# A minibinder for the helical surface of FliJ

The binder covered a helical surface of the flagellar protein FliJ from Pseudomonadota, where hydrophobic side chains lay between charged ones. All structures and binding effects here were model predictions, and experiments might show otherwise.

Target sequence: MSDRQRIRASRLQRIARVTDALAKSAEMVATERRQALATEQERLETVERYCGDYGDMIVEGEKAGRTVGALRLYRDFSGWLSTLSVDQKNKVAQAEFLFEAALEEAQGSRKFADAIDHAADKSQQVAVREAALREQQILDGLFQARPTGRLASGLQRK

Starting binder sequence: MDSEERRILRQFLKRALKQLRFLREVGSPKNRKIFAYLAEPILRIIREYRSDDDDDDDDDDDDEDDDDDDDDDDLWERLKRLLQSYYKNAE

Backbone model:
Amino acid sequence: MSDRQRIRASRLQRIARVTDALAKSAEMVATERRQALATEQERLETVERYCGDYGDMIVEGEKAGRTVGALRLYRDFSGWLSTLSVDQKNKVAQAEFLFEAALEEAQGSRKFADAIDHAADKSQQVAVREAALREQQILDGLFQARPTGRLASGLQRK
Amino acid sequence: MDSEERRILRQFLKRALKQLRFLREVGSPKNRKIFAYLAEPILRIIREYRSDDDDDDDDDDDDEDDDDDDDDDDLWERLKRLLQSYYKNAE
Repeated sequence: MSDRQRIRASRLQRIARVTDALAKSAEMVATERRQALATEQERLETVERYCGDYGDMIVEGEKAGRTVGALRLYRDFSGWLSTLSVDQKNKVAQAEFLFEAALEEAQGSRKFADAIDHAADKSQQVAVREAALREQQILDGLFQARPTGRLASGLQRK
Repeated sequence: MDSEERRILRQFLKRALKQLRFLREVGSPKNRKIFAYLAEPILRIIREYRSDDDDDDDDDDDDEDDDDDDDDDDLWERLKRLLQSYYKNAE
């Protein structure tokens, strides 16, 4: 049975299932990377808050007259905070890059999956129409000059 | 198989290869399960495409670019090797 439209519809439906699964997987990666970006952004906010709080504490302590040893300690700690801030900004930038790449892939994957779903639906509609036409041809054969030659027609009490 | 269906299958192979490579580069343990889930459906599609008699009708000299088009054979050989490597590693 070489039902060309039925075979095409079956192939497209299988492709559509695979493309949908691929799109869902890519969307999941993008969601995970969005969450990772949000986490790194929260860490940056925390680091920047510490920098601000420490800066306020230094200003208040300067009014109290700090020793040379205290100033050296403040300088060392301030340098560490600056390094931490730079490192955290770099982590945010990396998470942004990874999220944007995953988002682009997910959007492209969904667009393609939707196009394949549309093609599969259209092909299925054609296959259904052709099957209905073929059934009508069988029914028309029941009224032809060869009713006994169509024993299977007698079983179509549908 | 008509030329539109071939075009869709070619685009599917290209995109599946790109997407599976992307998932491999992400490197999540979850990706091994995704590859295992998708391997058999994709290989089944490839087998049906290559066994379709309509492909033979379209190869009458006018499709020498498809036979000499490393893009199609190369794409699905690379996709096959990628899937087989994960199939072996899943054992």

Each mutant was compared with the template, the best design up to that point. All substitutions were in the 91-residue binder.

## The arginine patch

E5Q with E48I was predicted to be severely damaging. Binder Glu5 (helix 1) and Glu48 (helix 2) had formed salt bridges with target Arg11 and Arg14, respectively. The mutant could not be placed reliably on the target, plausibly because neither neutral replacement could pair with arginine.

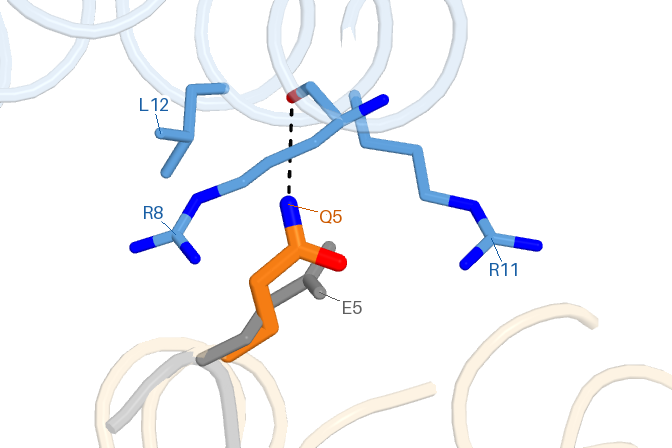
E5Q near target Arg8, Arg11 and Leu12, with the old side chain in gray, the new one in orange and target residues in blue. The close-ups each come from a single predicted structure, whose polar contacts are dashed; the text goes by what most predictions agree on, which may be fewer bonds.

D2R, E4D and Q11M left predicted binding essentially unchanged. Binder Asp2 and Glu4 had only grazed target Arg8, so probably little was at stake when Arg2 brought a like charge nearby and Asp4 drifted out of contact. Binder Met11 rested against target Phe112, as Gln11 had. The template was retained.

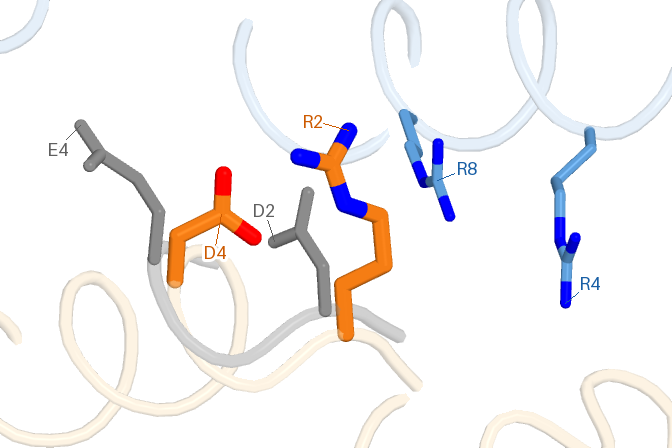
D2R and E4D near target Arg4 and Arg8.

## The hydrophobic center and its borders

M1L with F12E greatly underperformed in silico, yielding no dependable complex. Binder Met1 had been marginal, but Phe12 on helix 1 had nestled among target Ile15, Val18, Thr19 and Phe112. A charge in that largely nonpolar site was the likelier cause.

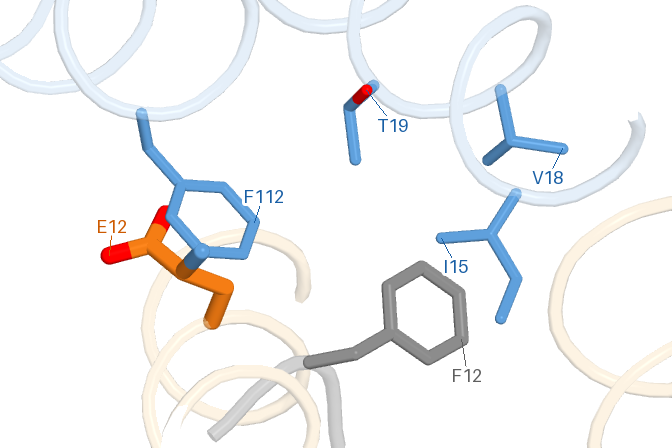
F12E near target Ile15, Val18, Thr19 and Phe112.

R15A, Q19L and I42V were predicted to weaken binding sharply. Binder Arg15 had lain against target Phe112, binder Gln19 had touched target Leu22 and hydrogen-bonded to Ser109, and binder Ile42 had met target Val18. The mutant's placement was too uncertain to show which change mattered.

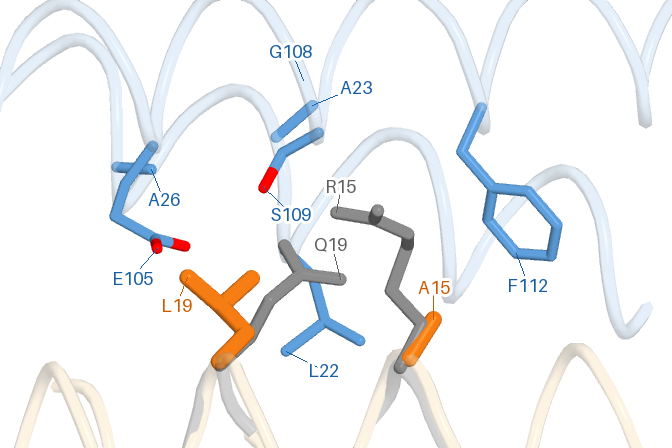
Q19L and R15A near target Leu22, Glu105, Ser109 and Phe112.

F12L, K18Q and L38I produced a large predicted loss, with no trustworthy binding mode. The substitutions shrank binder Phe12, removed the charge that paired binder Lys18 with target Glu105, and reshaped binder Leu38, which had lain against target Leu22. Preserving hydrophobicity at positions 12 and 38 was evidently insufficient in this combination.

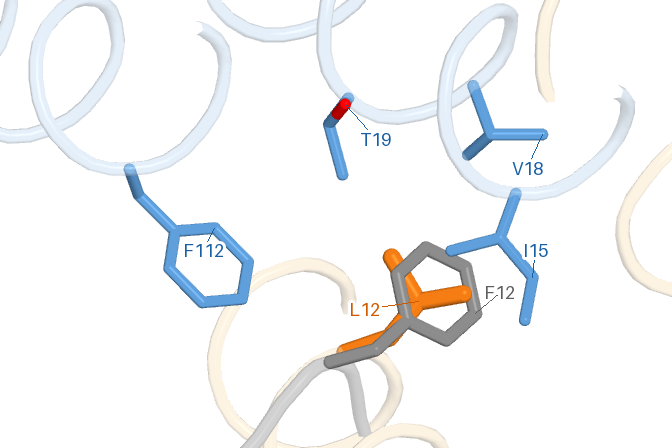
F12L near target Ile15, Val18, Thr19 and Phe112.

F22A with P41Q outperformed the template in silico. Binder Phe22 on helix 1 had reached target Val29, Ala102 and Glu105, whereas Ala22 made no consistent contact. On helix 2, Gln41 settled against target Val18, which Pro41 had only brushed.

Binder Ile8, Phe12 and Arg15 gained contacts with target Ile116, Leu22 and Ser109, respectively, while binder Gln19 lost its hydrogen bond to Ser109 and Ile34 and Ile42 lost some packing. Removing a bulky ring or a helix-distorting proline may have let the helices seat better, but the effects were not separated. This mutant became the template.

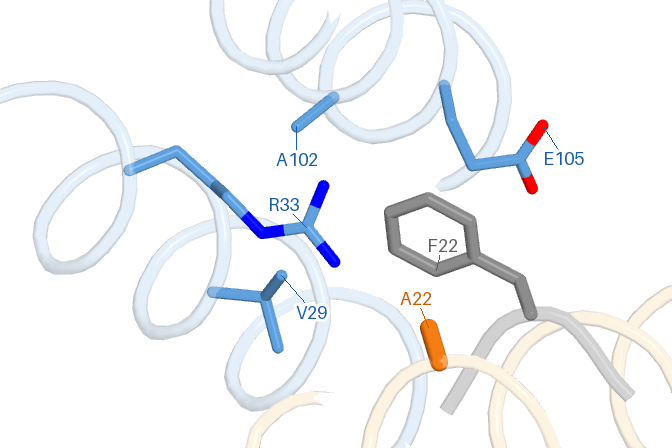
F22A near target Val29, Arg33, Ala102 and Glu105.

With I8S, F12T and D52V, predicted binding was greatly reduced. Binder Ile8 had engaged target Leu12, Ile15 and Ile116, while Ser8 merely skimmed the surface. Binder Thr12 kept part of the phenylalanine's site but no longer reached target Leu22 or Phe112. Binder Val52 could not reproduce the aspartate's salt bridge with target Arg11. Both thinner packing and lost charge pairing probably contributed.

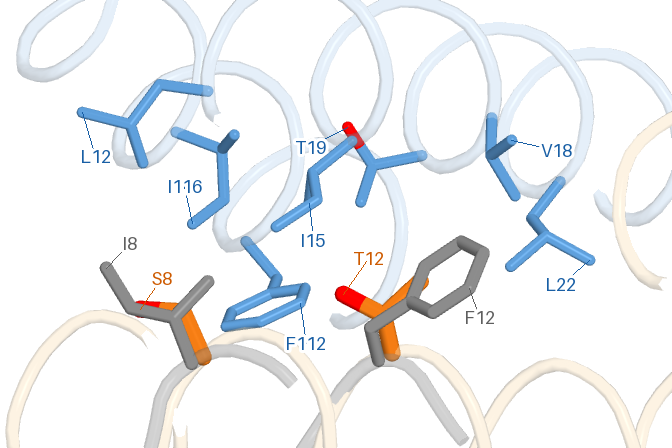
F12T and I8S near target Leu12, Ile15, Leu22, Phe112 and Ile116.

## The charged flanks

I42L with E48R was predicted to be highly damaging. Binder Leu42 lost an already faint contact with target Val18. At binder position 48, a salt bridge with target Arg14 gave way to neighboring positive charges, making repulsion the more apparent explanation.

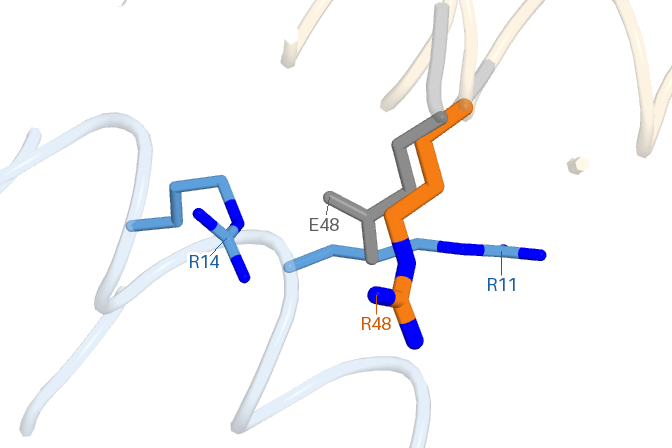
E48R near target Arg11 and Arg14.

R15N with I34M underperformed in silico. In this template, binder Arg15 paired with target Glu105 and stretched across Gly108, Ser109 and Phe112. The shorter Asn15 retained only Phe112, suggesting that reach mattered. Binder Met34 also gave up the isoleucine's contact with target Met28, and binder Phe12 lost target Thr19 and Leu22.

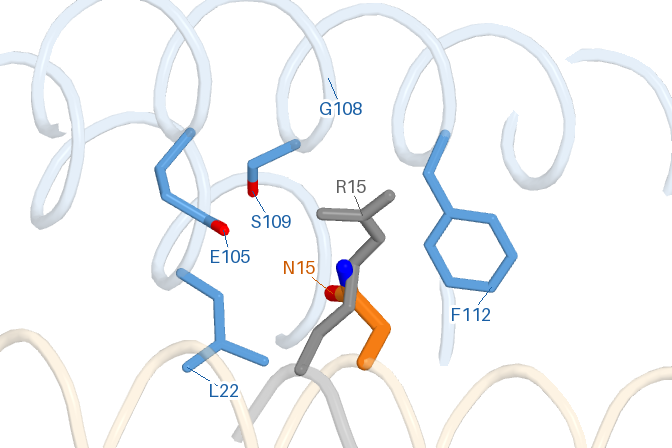
R15N near target Glu105, Gly108, Ser109 and Phe112.

E5D, R15M and Q19V were predicted to be tolerated, with no clear gain, so the template stayed. Binder Asp5 kept a salt bridge, now with target Arg8 instead of Arg11. Binder Met15 lacked the pairing with target Glu105 but spread over Thr19, Leu22, Ala23, Ser109 and Phe112, so a long nonpolar chain apparently could stand in for arginine. Binder Val19 kept target Leu22 while giving up the glutamine's hydrogen bonds to target Ser25.

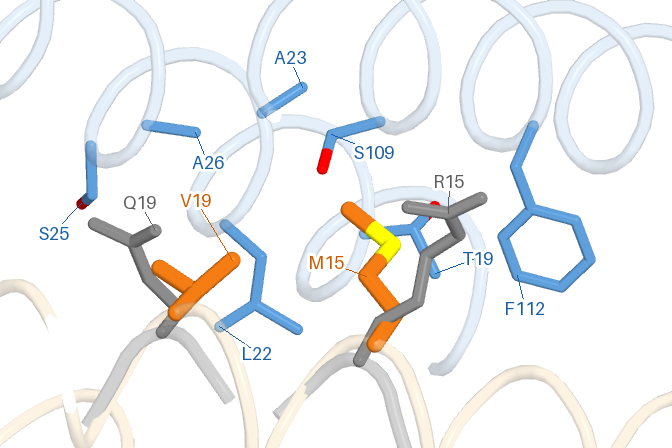
R15M and Q19V near target Thr19, Leu22, Ser25, Ser109 and Phe112.

## The helix 1–2 turn and neighboring surfaces

Q19I, S28T and K30R were predicted to strengthen binding. Binder Ile19 lay against target Leu22 and Ala26, without the glutamine's bonds to Ser25. Binder Arg30 kept the lysine's contact with target Met28 and added a salt bridge with Glu32. Loop position 28 had no lasting target contact before or after.

Binder Ala22 also reached target Val29, although binder Lys18 lost its salt bridge with target Glu105. Nonpolar packing and the new charge pair may both have helped. All three substitutions were carried into the new template.

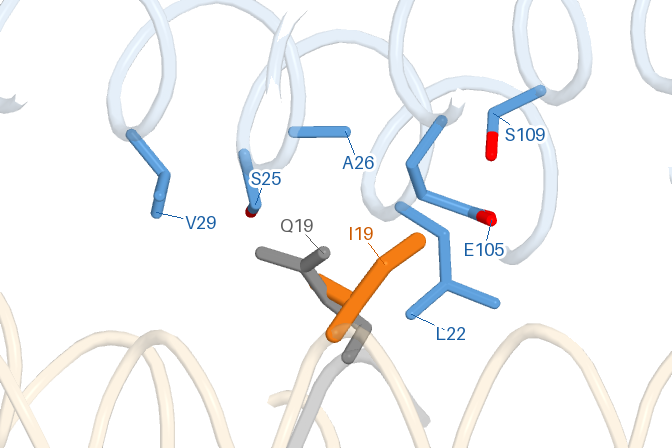
Q19I near target Leu22, Ser25, Ala26 and Val29.

R24A, I42V and Y86F gave a large predicted loss. Binder positions 24 and 86, the latter on helix 3, made no persistent target contact in either design, and position 42 only grazed target Val18 in both. The binder shifted, and its Glu4 lost a salt bridge with target Arg8. Contacts at the substituted positions did not explain the result.

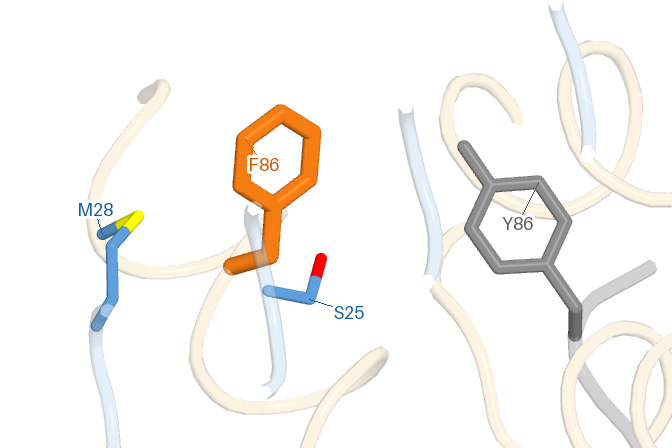
Y86F with target Ser25 and Met28, the old binder superimposed on the new pose.

For L23Q with T28K, predicted binding was reduced. Binder Leu23 had lightly touched target Ser25, Met28 and Val29, while Gln23 hydrogen-bonded to Ser25 and met Val29. Binder Lys28 formed a new salt bridge with target Glu32. However, binder Arg30 left target Met28, and binder Asn31 lost its hydrogen bond to Glu32. The new polar contacts may simply have displaced more useful ones.

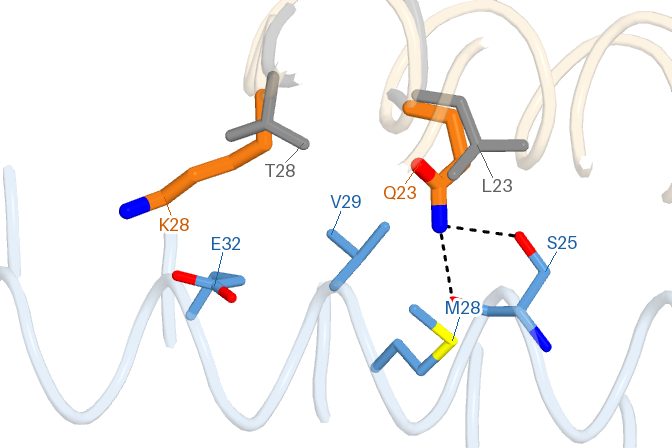
L23Q and T28K near target Ser25, Met28, Val29 and Glu32.

R15A, I19L and V26D underperformed badly in silico, and no credible complex emerged. Alanine was too short to replace binder Arg15 along target Glu105 to Phe112. Leucine reshaped the binder side chain facing target Leu22 and Ala26, and aspartate put a charge in the binder loop near target Glu32 and Arg33. Ala15 and Leu19 had also appeared together in an earlier predicted loss, so their effects remained entangled.

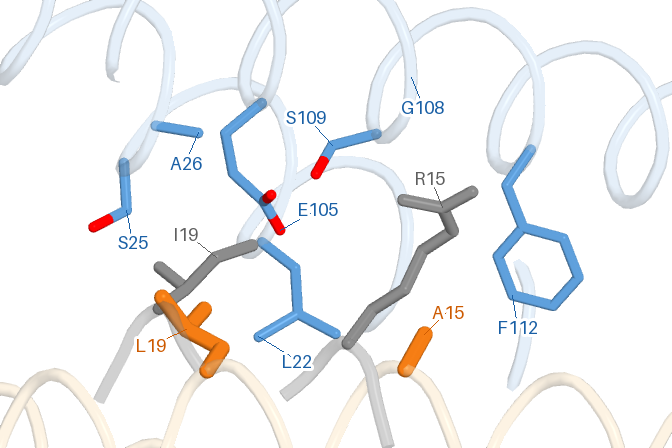
I19L and R15A near target Leu22, Ala26, Glu105 and Phe112.

E5R with L38M was predicted to weaken binding drastically, leaving the binder's position unresolved. Binder Glu5 had lain against target Arg8 and paired with Arg11, so arginine there probably caused repulsion. Methionine may also have fitted less well where binder Leu38 had met target Ala21 and Leu22.

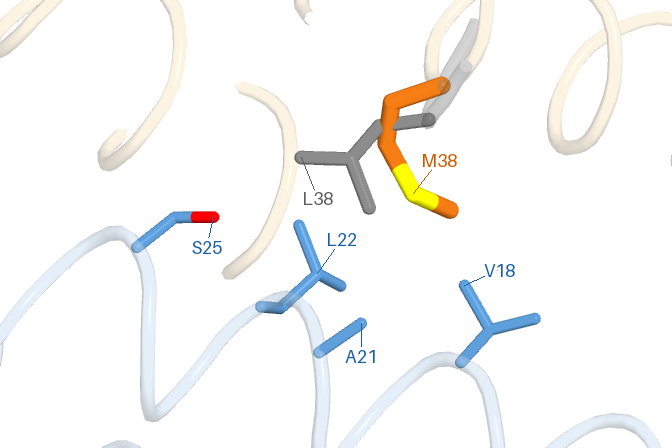
L38M near target Val18, Ala21, Leu22 and Ser25, the mutant superimposed on the template's pose.

## The interface as a whole

The best design carried Q19I, F22A, S28T, K30R and P41Q. It far outperformed the starting binder in silico, and its interface was predicted with confidence.

Final binder sequence: MDSEERRILRQFLKRALKILRALREVGTPRNRKIFAYLAEQILRIIREYRSDDDDDDDDDDDDEDDDDDDDDDDLWERLKRLLQSYYKNAE

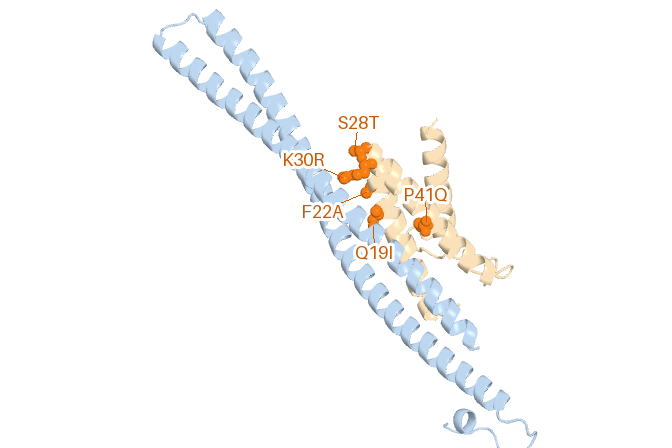
The final complex, with the target in pale blue, the binder in pale orange and side chains differing from the start as orange spheres.

Because every mutant combined substitutions, the preferences at single positions remained inferences. The predictions favored a hydrophobic center, with binder Phe12 spanning target Ile15, Val18, Thr19, Leu22 and Phe112, supported by binder Ile8, Leu38 and Ile45. They also favored a long side chain at binder position 15 (arginine or methionine), isoleucine at 19, and alanine at 22 together with glutamine at 41.

Around that center, the predictions favored complementary charge: acids at binder positions 5, 48 and 52 facing target Arg8, Arg11 and Arg14, and binder Arg30 facing target Glu32. They disfavored mutants that neutralized or reversed those acids, replaced binder Phe12, put a short residue at position 15, or added polar residues at 23 and 28 together. Every mutant that replaced binder Ile42 also fared poorly in silico, even when that residue had little target contact.